# Substitutions in an antibody Fv against CspD

The target is cold shock-like protein CspD from Pseudomonadota.

Target sequence: MPTGTVKWFNNAKGFGFILPEGGGEDLFAHYSSVEMDGYRTLKAGQPVSFDIEQGDKGLHAKHIRVLKTPASADDSESQDNEKAPNLEDHLITES

Starting Fv, numbered sequentially along each chain: VH: QVQLQESGGDLVKPGGSLRLSCAASGFTDENSLPNWVRQAPGKGLEWLSSILEIIGIINYADSVKGRFTISRDNAKNSLYLQMNSLRAEDTAVYYCAREVIEGKEEHESTYWGQGTLVTVSS VL: QSALTQPPSASGSPGQSVTISCTGTSSDVEGFDFVSWYQQHPGKAPKLMIYEVSKRPSGVPDRFSGSKSGNTASLTVSGLQAEDEADYFCSSEADKIRMVFGGGTKLTVL

In silico complex, binder last:
Amino acid sequence: MPTGTVKWFNNAKGFGFILPEGGGEDLFAHYSSVEMDGYRTLKAGQPVSFDIEQGDKGLHAKHIRVLKTPASADDSESQDNEKAPNLEDHLITES
Amino acid sequence: QVQLQESGGDLVKPGGSLRLSCAASGFTDENSLPNWVRQAPGKGLEWLSSILEIIGIINYADSVKGRFTISRDNAKNSLYLQMNSLRAEDTAVYYCAREVIEGKEEHESTYWGQGTLVTVSS
Amino acid sequence: QSALTQPPSASGSPGQSVTISCTGTSSDVEGFDFVSWYQQHPGKAPKLMIYEVSKRPSGVPDRFSGSKSGNTASLTVSGLQAEDEADYFCSSEADKIRMVFGGGTKLTVL
């Protein structure tokens, strides 16, 4: 299964690029190809898995999943970000 | 320092064509998102089109789809809007705007040109 | 018609605070995490004042602030000054790439 690291991702526009493990061409990442619950976004430095598709202007990542090692699945800023509109007790993201 | 300058605005008759240009200086960013936005006299802002050439994404507002064509020339650092089948309601000041999207998750800047006037009248 | 609703006008005296609202439909909730505000003086191009609801670009005074509640975003201008008299437009992402603008609010400094 192809894996890599998020190079950058613009949250407002919903796209960015992934650096594939082992090098090679950067992969375009669109938020609609991100598989997660809630708001679909990525952060620079996140490890991800994906399928690779050839697009018209380069390689695209599809079925993008954030890889969490069991030991590092805790202190992320996005961990407390979800539900911000209704979390008077501070932005506890549901899941 | 980023500067954007539109040109090519003119008086044209209905059914005519016009090509607008936007030259950028001090900034060449293939990861920026260039846009055309217009403002009819005394009216609000209307987004028209954007192009992200690096991946071939081009979008148009329904009001101009099929009549207007956005394009970009990276060697000249220029953005273009080809306008065909012009109508009286296309009379407006046309702005180019560039949204900085590269490498920054937490920051977005938008630069605007000064605008170029297009008048469509008999 | 515009998918974002703004009051057509607002006013305040120098030194006061004024709040301008921008309301979308309930289906726009995700887009309202990325509301921007633009200031436009007569005959001038728009200038970005606020992005991502509440963030200020470099060079924008901190008397300009933004917030949201549900599907309503707000721009607050505190310490109102004469140069703040302008039109103010909100915008959001319809499909994360396309910009959608509100109808604009004319702010008058009395």
């Amino acid at each position: 299964m192809p894996t890599g690291t998020v190079k950058w991702f613009n949250n407002a526009k919903g796209f960015g690029f992934i650096l594939p493990e082992g090098g090679g061409e950067d992969l375009f990442a669109h938020y609609s190809s991100v598989e997660m619950d809630g708001y679909r976004t990525l952060k620079a430095g996140q490890p991800v898995s994906f399928d690779i598709e050839q697009g018209d202007k380069g390689l695209h990542a599809k079925h993008i999943r954030v890889l969490k090692t069991p030991a590092s699945a805790d202190d992320s800023e996005s961990q407390d970000n979800e539900k911000a509109p209704n979390l008077e007790d501070h932005l506890i993201t549901e899941s | 320092q980023v500067q954007l300058q539109e040109s090519g605005g003119d008086l044209v008759k209905p059914g005519g064509s016009l090509r607008l240009s936007c030259a950028a200086s001090g900034f060449t960013d293939e990861n920026s998102l260039p846009n055309w936005v217009r403002q009819a006299p005394g009216k609000g802002l209307e987004w028209l089109s954007s192009i992200l050439e690096i991946i071939g994404i081009i979008n148009y507002a329904d009001s101009v789809k099929g009549r207007f064509t956005i394009s970009r020339d990276n060697a000249k650092n220029s953005l273009y809007l080809q306008m065909n089948s012009l109508r009286a309601e296309d009379t407006a000041v046309y702005y180019c705007a560039r949204e900085v999207i590269e490498g920054k998750e937490e920051h977005e800047s938008t630069y605007w040109g000064q605008g170029t006037l297009v008048t469509v009248s008999s | 018609q515009s998918a974002l609703t703004q009051p057509p006008s607002a006013s305040g005296s120098p030194g006061q605070s004024v709040t301008i609202s921008c309301t979308g439909t309930s289906s726009d909730v995700e887009g309202f995490d990325f509301v921007s505000w633009y200031q436009q003086h007569p005959g001038k191009a728009p200038k970005l004042m606020i992005y991502e609801v509440s963030k200020r670009p470099s060079g924008v005074p901190d008397r300009f602030s933004g917030s949201k509640s549900g599907n309503t975003a707000s721009l607050t201008v505190s310490g109102l000054q004469a140069e703040d008299e302008a039109d103010y437009f909100c915008s959001s992402e319809a499909d994360k790439i396309r910009m959608v603008f509100g109808g604009g609010t004319k702010l008058t400094v009395l």

All structures and binding effects described here are computed predictions, not measurements.

## Heavy p.Ile55Glu and light p.Lys96Ile

The predicted effect of heavy p.Ile55Glu with light p.Lys96Ile is impaired binding. The first substitution puts an acid in CDR-H2, and the second removes a positive charge from CDR-L3. Neither this candidate nor the starting design docks convincingly, so contacts cannot explain the difference. The starting design remains the template, the best design so far, on which the next candidate is built.

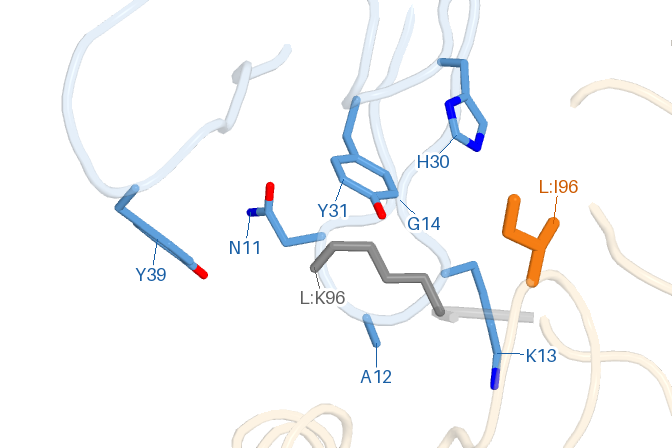
Light p.Lys96Ile near target Lys13, Tyr31 and Tyr39, with the old side chain gray, the new one orange and target residues blue. In every panel, a dashed line is a polar contact in that particular model; the description keeps to bonds found in a majority of the models.

## Heavy p.Asn31Val and light p.Glu30Arg

Computed affinity with heavy p.Asn31Val and light p.Glu30Arg improves over the template. A definite binding arrangement now emerges. In CDR-H1, heavy Val31 rests against target Trp8, a natural pairing of a nonpolar side chain with an aromatic ring. Light Arg30 reverses a charge in CDR-L1 but finds no lasting partner. Either substitution could be responsible, and both enter the template.

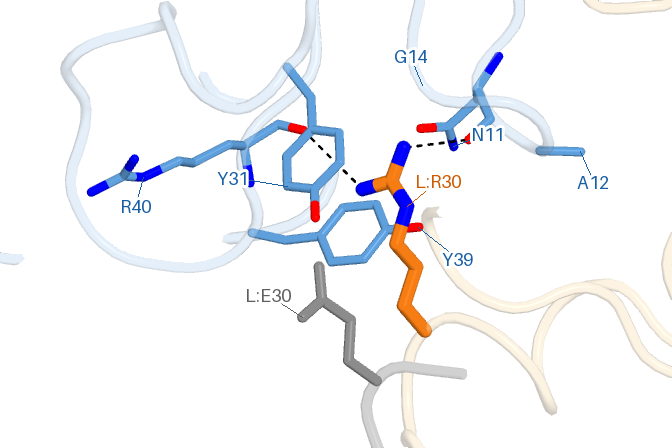
Light p.Glu30Arg with target Asn11, Ala12, Tyr39 and Arg40.

## Heavy p.Ile101Leu

Heavy p.Ile101Leu leaves predicted binding essentially where it is. In CDR-H3, isoleucine touches target Trp8, Asn10, Lys13 and Phe15. The binder shifts, and leucine keeps three of these contacts while its backbone hydrogen-bonds to target Asn10. The patch seems to accept either hydrophobic isomer. The template keeps isoleucine.

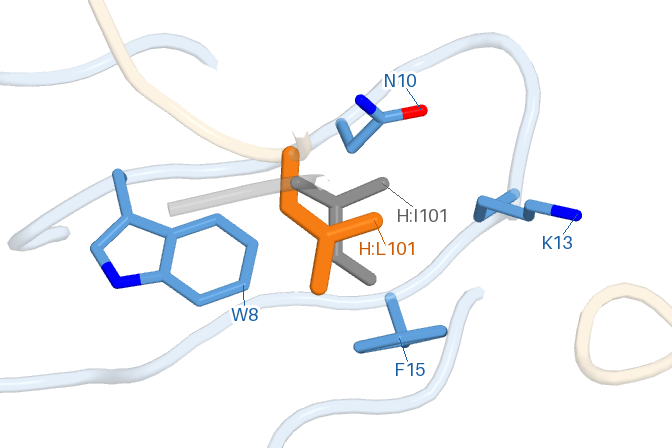
Heavy p.Ile101Leu among target Trp8, Asn10, Lys13 and Phe15.

## Heavy p.Glu53Arg and heavy p.Lys104Val

Modeling suggests that the binder loses affinity upon heavy p.Glu53Arg and p.Lys104Val. In the template, heavy Glu53 of CDR-H2 grazes target Lys57, and heavy Lys104 of CDR-H3 has no regular partner. Arginine might repel the target lysine, but the candidate cannot be placed reliably, and the two effects cannot be separated. Neither substitution is kept.

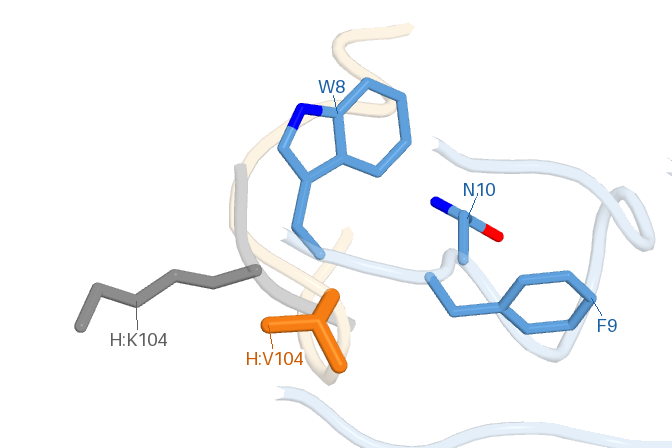
Heavy p.Lys104Val overlaid on the template's pose, with target Trp8, Phe9 and Asn10.

## Heavy p.Leu52Ala and light p.Arg30Pro

Against heavy p.Leu52Ala with light p.Arg30Pro, the template holds a large advantage in predicted binding. Heavy Leu52 in CDR-H2 lies against target Phe15, which the shorter alanine may fail to reach. Light Arg30 has no stable contact to lose, though proline could distort its loop. The candidate has no dependable docking to show which matters more, and it is discarded.

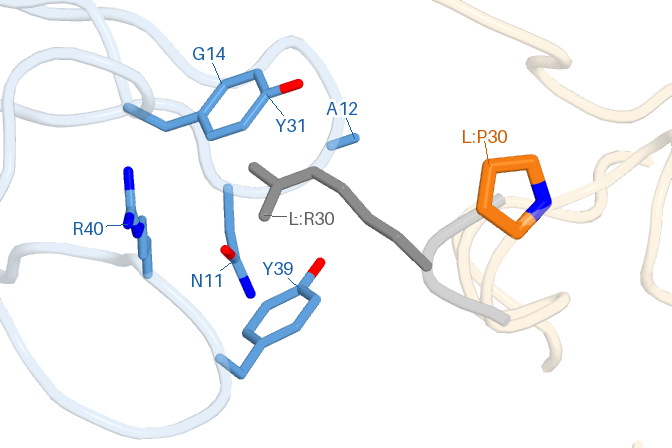
Light p.Arg30Pro overlaid on the template's pose, with target Asn11, Ala12 and Tyr39.

## Heavy p.Val31Trp and light p.Arg30Met

Heavy p.Val31Trp with light p.Arg30Met is a predicted wash. The binder moves, and tryptophan reaches target Phe17 as well as valine's partner, target Trp8. Light Met30 brushes target Pro85, where arginine has no steady contact, and light Lys96 meets target Lys13. More contacts evidently need not make a better design. The template stands.

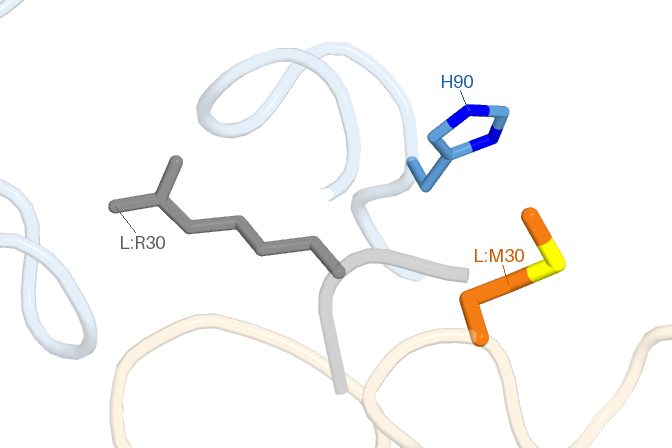
Light p.Arg30Met near target His90, with the template overlaid on the candidate's pose.

## Heavy p.Lys104Ile and light p.Phe34Lys

Expected affinity with heavy p.Lys104Ile and light p.Phe34Lys declines from the template. Heavy Lys104 has no persistent contact, but light Phe34 in CDR-L1 sits against target Asn11, Ala12 and Tyr39. Replacing its flat ring with a flexible, charged chain plausibly costs packing, although the heavy substitution may contribute. No clear binding mode remains, and both are dropped.

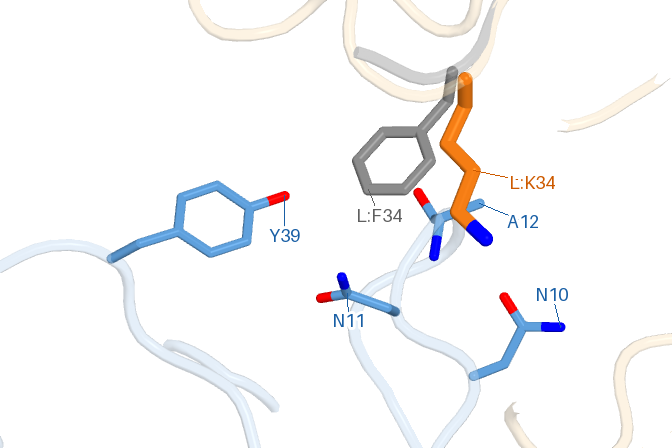
Light p.Phe34Lys overlaid on the template's pose, with target Asn11, Ala12 and Tyr39.

## Heavy p.Glu105Ile

Basically, heavy p.Glu105Ile pushes modeled binding neither up nor down. Neither side chain at this CDR-H3 position consistently reaches the target, so the added hydrophobic surface presumably has nothing to cover. The binder shifts, and heavy Ile101 loses touch with target Asn10. Glutamate stays.

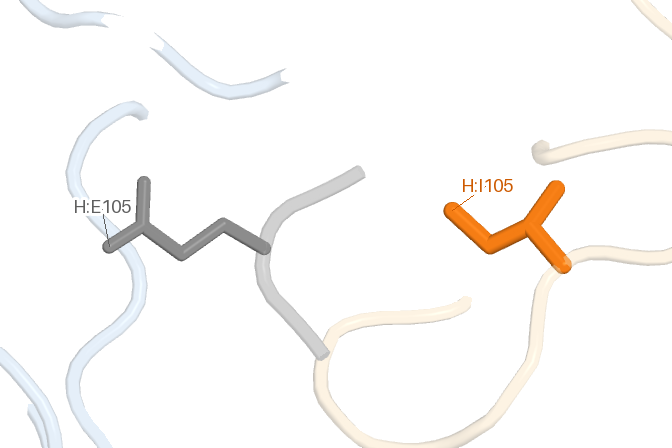
Heavy p.Glu105Ile, with the template overlaid on the candidate's pose and no target residue close enough to draw.

## Heavy p.Ile55Arg

Modeling suggests a loss of affinity upon heavy p.Ile55Arg. Isoleucine leans on target Phe28, whereas the arginine candidate has no trustworthy placement. Because this substitution comes alone, the loss belongs to this position. The likely reason is that a long, charged side chain suits the ring less well than a compact hydrocarbon. The template keeps isoleucine.

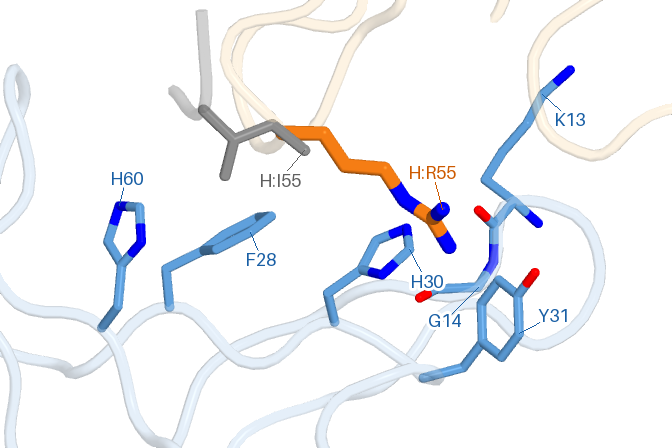
Heavy p.Ile55Arg overlaid on the template's pose, with target Phe28, His30 and His60.

## Heavy p.Gly103Trp

Heavy p.Gly103Trp ties with the template in predicted binding. Glycine at this CDR-H3 position has no lasting contact, while tryptophan meets target Phe17 and makes a backbone hydrogen bond to target Trp8. As the binder resettles, heavy Val31 trades target Trp8 for Phe17, heavy Ile55 gains target His30, and heavy Glu106 gains target Trp8. The contacts do not explain why this brings no benefit, and the substitution is not adopted.

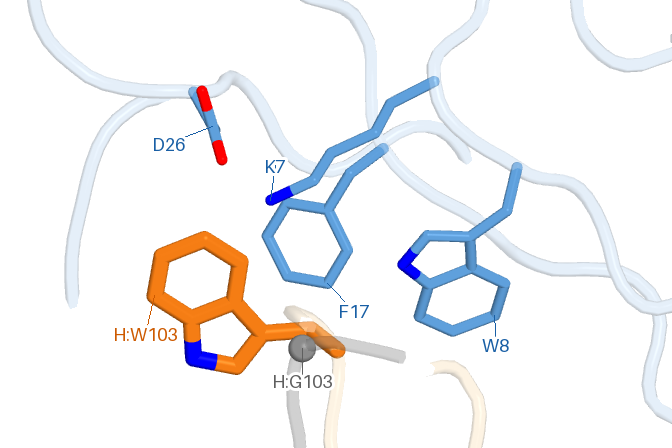
Heavy p.Gly103Trp near target Lys7, Trp8, Phe17 and Asp26, with the template overlaid on the candidate's pose.

## Heavy p.Ile55Tyr and heavy p.Ile101Thr

For heavy p.Ile55Tyr with p.Ile101Thr, the prediction is impairment. Tyrosine may be too bulky where isoleucine meets target Phe28, and threonine offers less nonpolar surface to target Trp8 and Phe15. The candidate's position on the target is uncertain, and neither substitution can be blamed alone. The template is unchanged.

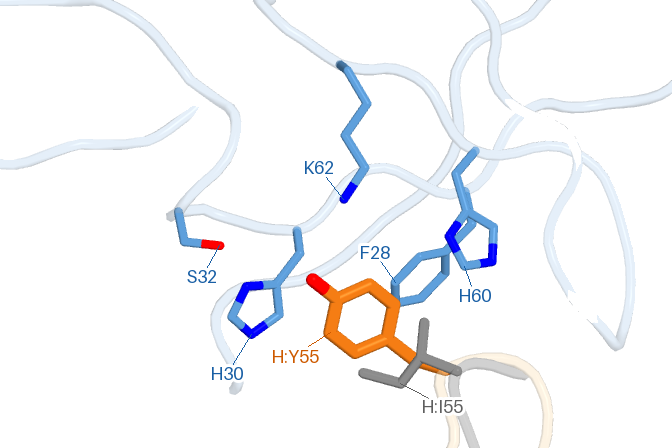
Heavy p.Ile55Tyr with target Phe28, His30, Ser32 and His60.

## Heavy p.Gly103Lys

Computed affinity with heavy p.Gly103Lys improves over the template. Unlike glycine, lysine lies against target Phe17 and hydrogen-bonds through its backbone to target Trp8. The binder shifts: heavy Val31 moves from target Trp8 to Phe17, heavy Ile55 adds target His30, and heavy Ile101 leaves target Asn10. Heavy Gly56 also forms a main-chain hydrogen bond with target Glu94.

Tryptophan makes the same local contacts without a gain, so those alone cannot be the explanation. Lysine's flexibility, its charge or the new main-chain bond may make the difference. This candidate becomes the template.

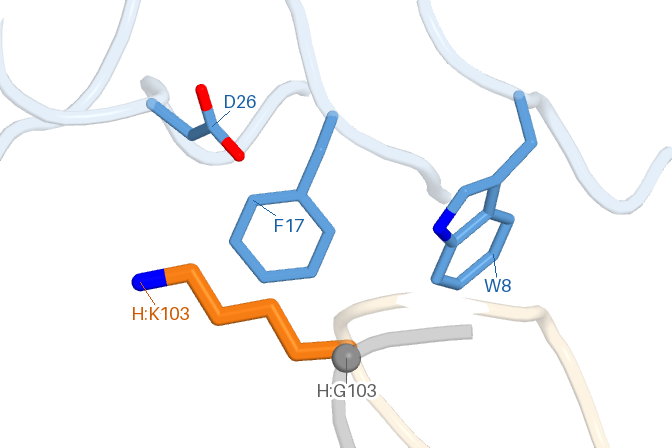
Heavy p.Gly103Lys near target Trp8, Phe17 and Asp26, with the preceding design overlaid on the candidate's pose.

## Light p.Glu93Pro

Light p.Glu93Pro leaves expected binding about level. In CDR-L3, glutamate touches target Ala12 and forms a salt bridge with target Lys13; proline touches both but has no charge. Heavy Glu53 gains a salt bridge to target Lys57, and light Arg30 and Lys96 meet target Ala12 and Lys13, respectively. Meanwhile, heavy Gly56 and Ile58 lose their hold on target Glu94 and Ile92. Gains and losses may cancel, and glutamate is retained.

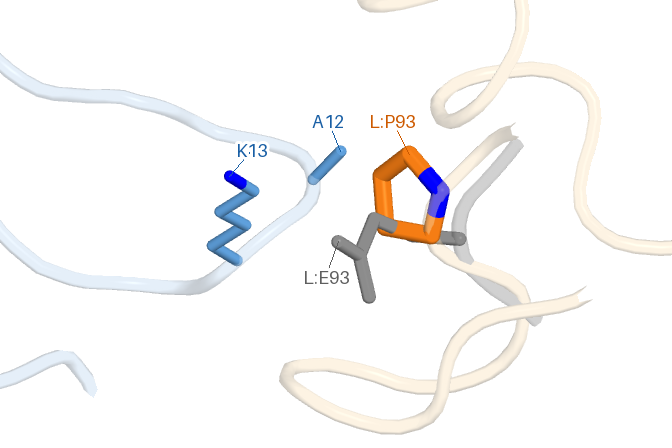
Light p.Glu93Pro near target Ala12 and Lys13, with the template overlaid on the candidate's pose.

## Heavy p.Ile101Trp and heavy p.Glu106Asn

Modeling suggests that the binder gains affinity upon heavy p.Ile101Trp and p.Glu106Asn. Both CDR-H3 positions keep their partners. Tryptophan sits against target Trp8, Lys13 and Phe15, while asparagine touches target Trp8 and Asn10 and hydrogen-bonds to the latter. The larger ring may cover the patch more fully, and a neutral amide may be easier to bury than an acid.

Elsewhere, heavy Val31 reaches target Phe28, heavy Leu33 reaches target Lys13, and the heavy Lys103 backbone bonds to target Lys7. Heavy Glu108 loses its salt bridge to target Lys13, and light Phe34 leaves target Asn10. The credit belongs to the pair, and both join the template.

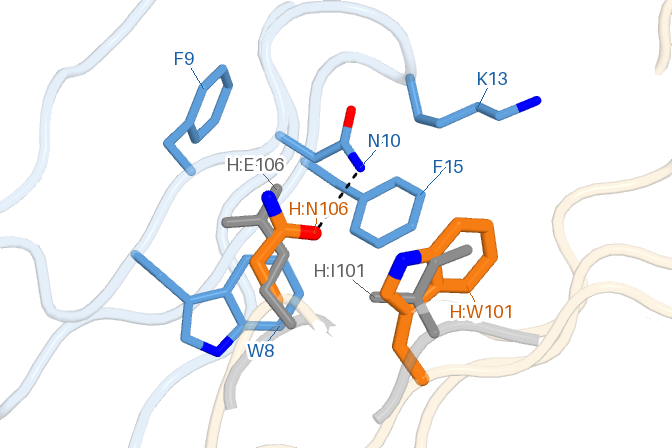
Heavy p.Ile101Trp and p.Glu106Asn with target Trp8, Asn10, Lys13 and Phe15.

## Light p.Glu93Asp and light p.Lys96Asn

Comparing light p.Glu93Asp plus p.Lys96Asn with the template, the predicted advantage goes to the template. Aspartate preserves glutamate's contacts, including the salt bridge to target Lys13. Asparagine keeps target Gly14 and the hydrogen bond to target Tyr39, but gives up lysine's packing against target Tyr31 and Tyr39 and its bond to the target Arg40 backbone, turning instead to target Asn11, Ala12 and Lys13.

Heavy Glu53 gains a salt bridge to target Lys57, but CDR-H2 loses contacts with target Leu91, Ile92 and Glu94. Lysine's reach may matter, though this pair cannot establish that. Neither substitution is kept.

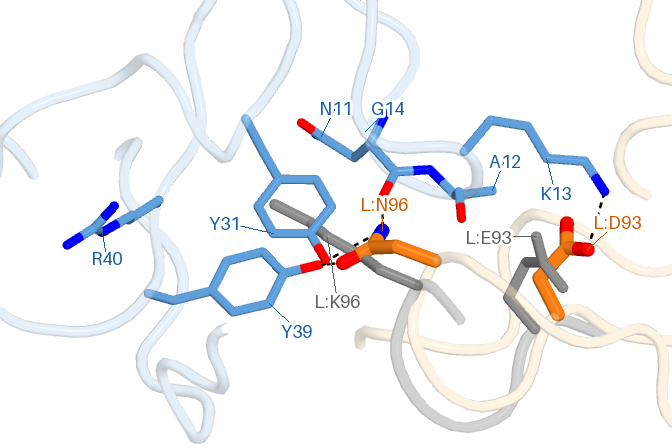
Light p.Lys96Asn and p.Glu93Asp with target Ala12, Lys13, Tyr31, Tyr39 and Arg40.

## Heavy p.Ile57Val and light p.Ile97Lys

Heavy p.Ile57Val with light p.Ile97Lys is computed to be a wash. In CDR-H2, the shorter valine loses isoleucine's contact with target Leu91, and heavy Ile51, Gly56 and Ile58 lose interactions with target Glu94 or Ile92. Light residue 97, in CDR-L3, only skims target Tyr31 in either form. These contacts with the target's C-terminal stretch may therefore contribute little. The template stands.

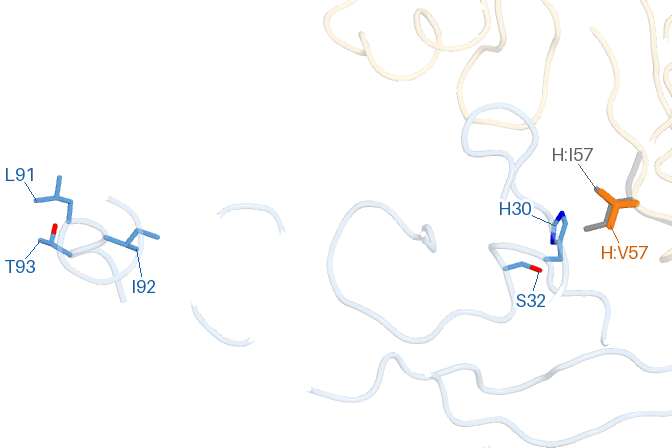
Heavy p.Ile57Val with target His30, Leu91, Ile92 and Thr93.

## The best design

The overall best design carries heavy p.Asn31Val, p.Ile101Trp, p.Gly103Lys and p.Glu106Asn, together with light p.Glu30Arg. It is predicted to bind far better than the starting design, with moderate confidence in the modeled interface.

Final sequences: VH: QVQLQESGGDLVKPGGSLRLSCAASGFTDEVSLPNWVRQAPGKGLEWLSSILEIIGIINYADSVKGRFTISRDNAKNSLYLQMNSLRAEDTAVYYCAREVWEKKENHESTYWGQGTLVTVSS VL: QSALTQPPSASGSPGQSVTISCTGTSSDVRGFDFVSWYQQHPGKAPKLMIYEVSKRPSGVPDRFSGSKSGNTASLTVSGLQAEDEADYFCSSEADKIRMVFGGGTKLTVL

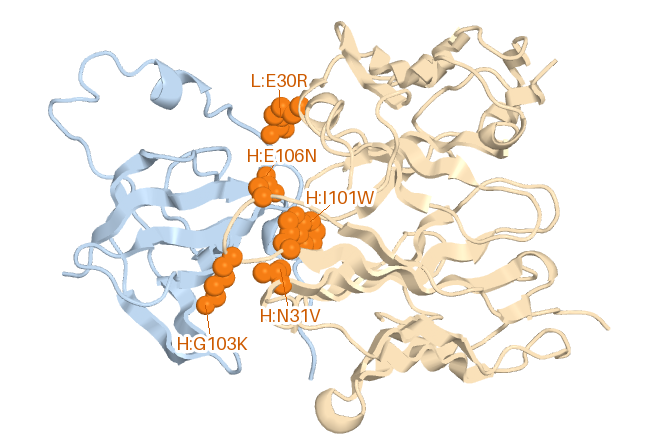
The whole final complex, with the target pale blue, the binder pale orange and side chains that differ from the start as orange spheres.

## What CspD wants from a binder

The predictions favor nonpolar cover for the aromatic residues on the target's strands: Trp8, Phe15, Phe17 and Phe28. Heavy Val31, Leu52, Ile54 and Ile55 supply aliphatic surface, and heavy Trp101 adds a large ring, favored together with the neutral hydrogen-bonding partner heavy Asn106. At heavy position 103, lysine is preferred to glycine or tryptophan and gives the only gain traced to a single substitution. In the final model it also forms a salt bridge with target Glu25.

Around this core, the favored design has two acids, heavy Glu99 and light Glu93, paired with target Lys13, although the light position also tolerates proline. Light Phe34 provides a ring against target Asn11 and Ala12, and light Lys96 provides a long side chain reaching target Tyr31, Tyr39 and Arg40.

The predictions argue against arginine at heavy position 55. Less certainly, because these substitutions come in pairs, they disfavor glutamate or tyrosine there, alanine at heavy 52, threonine at heavy 101, lysine at light 34, and replacing light Lys96. They show no benefit from adding hydrophobic surface at heavy 105, where it finds no partner on the target.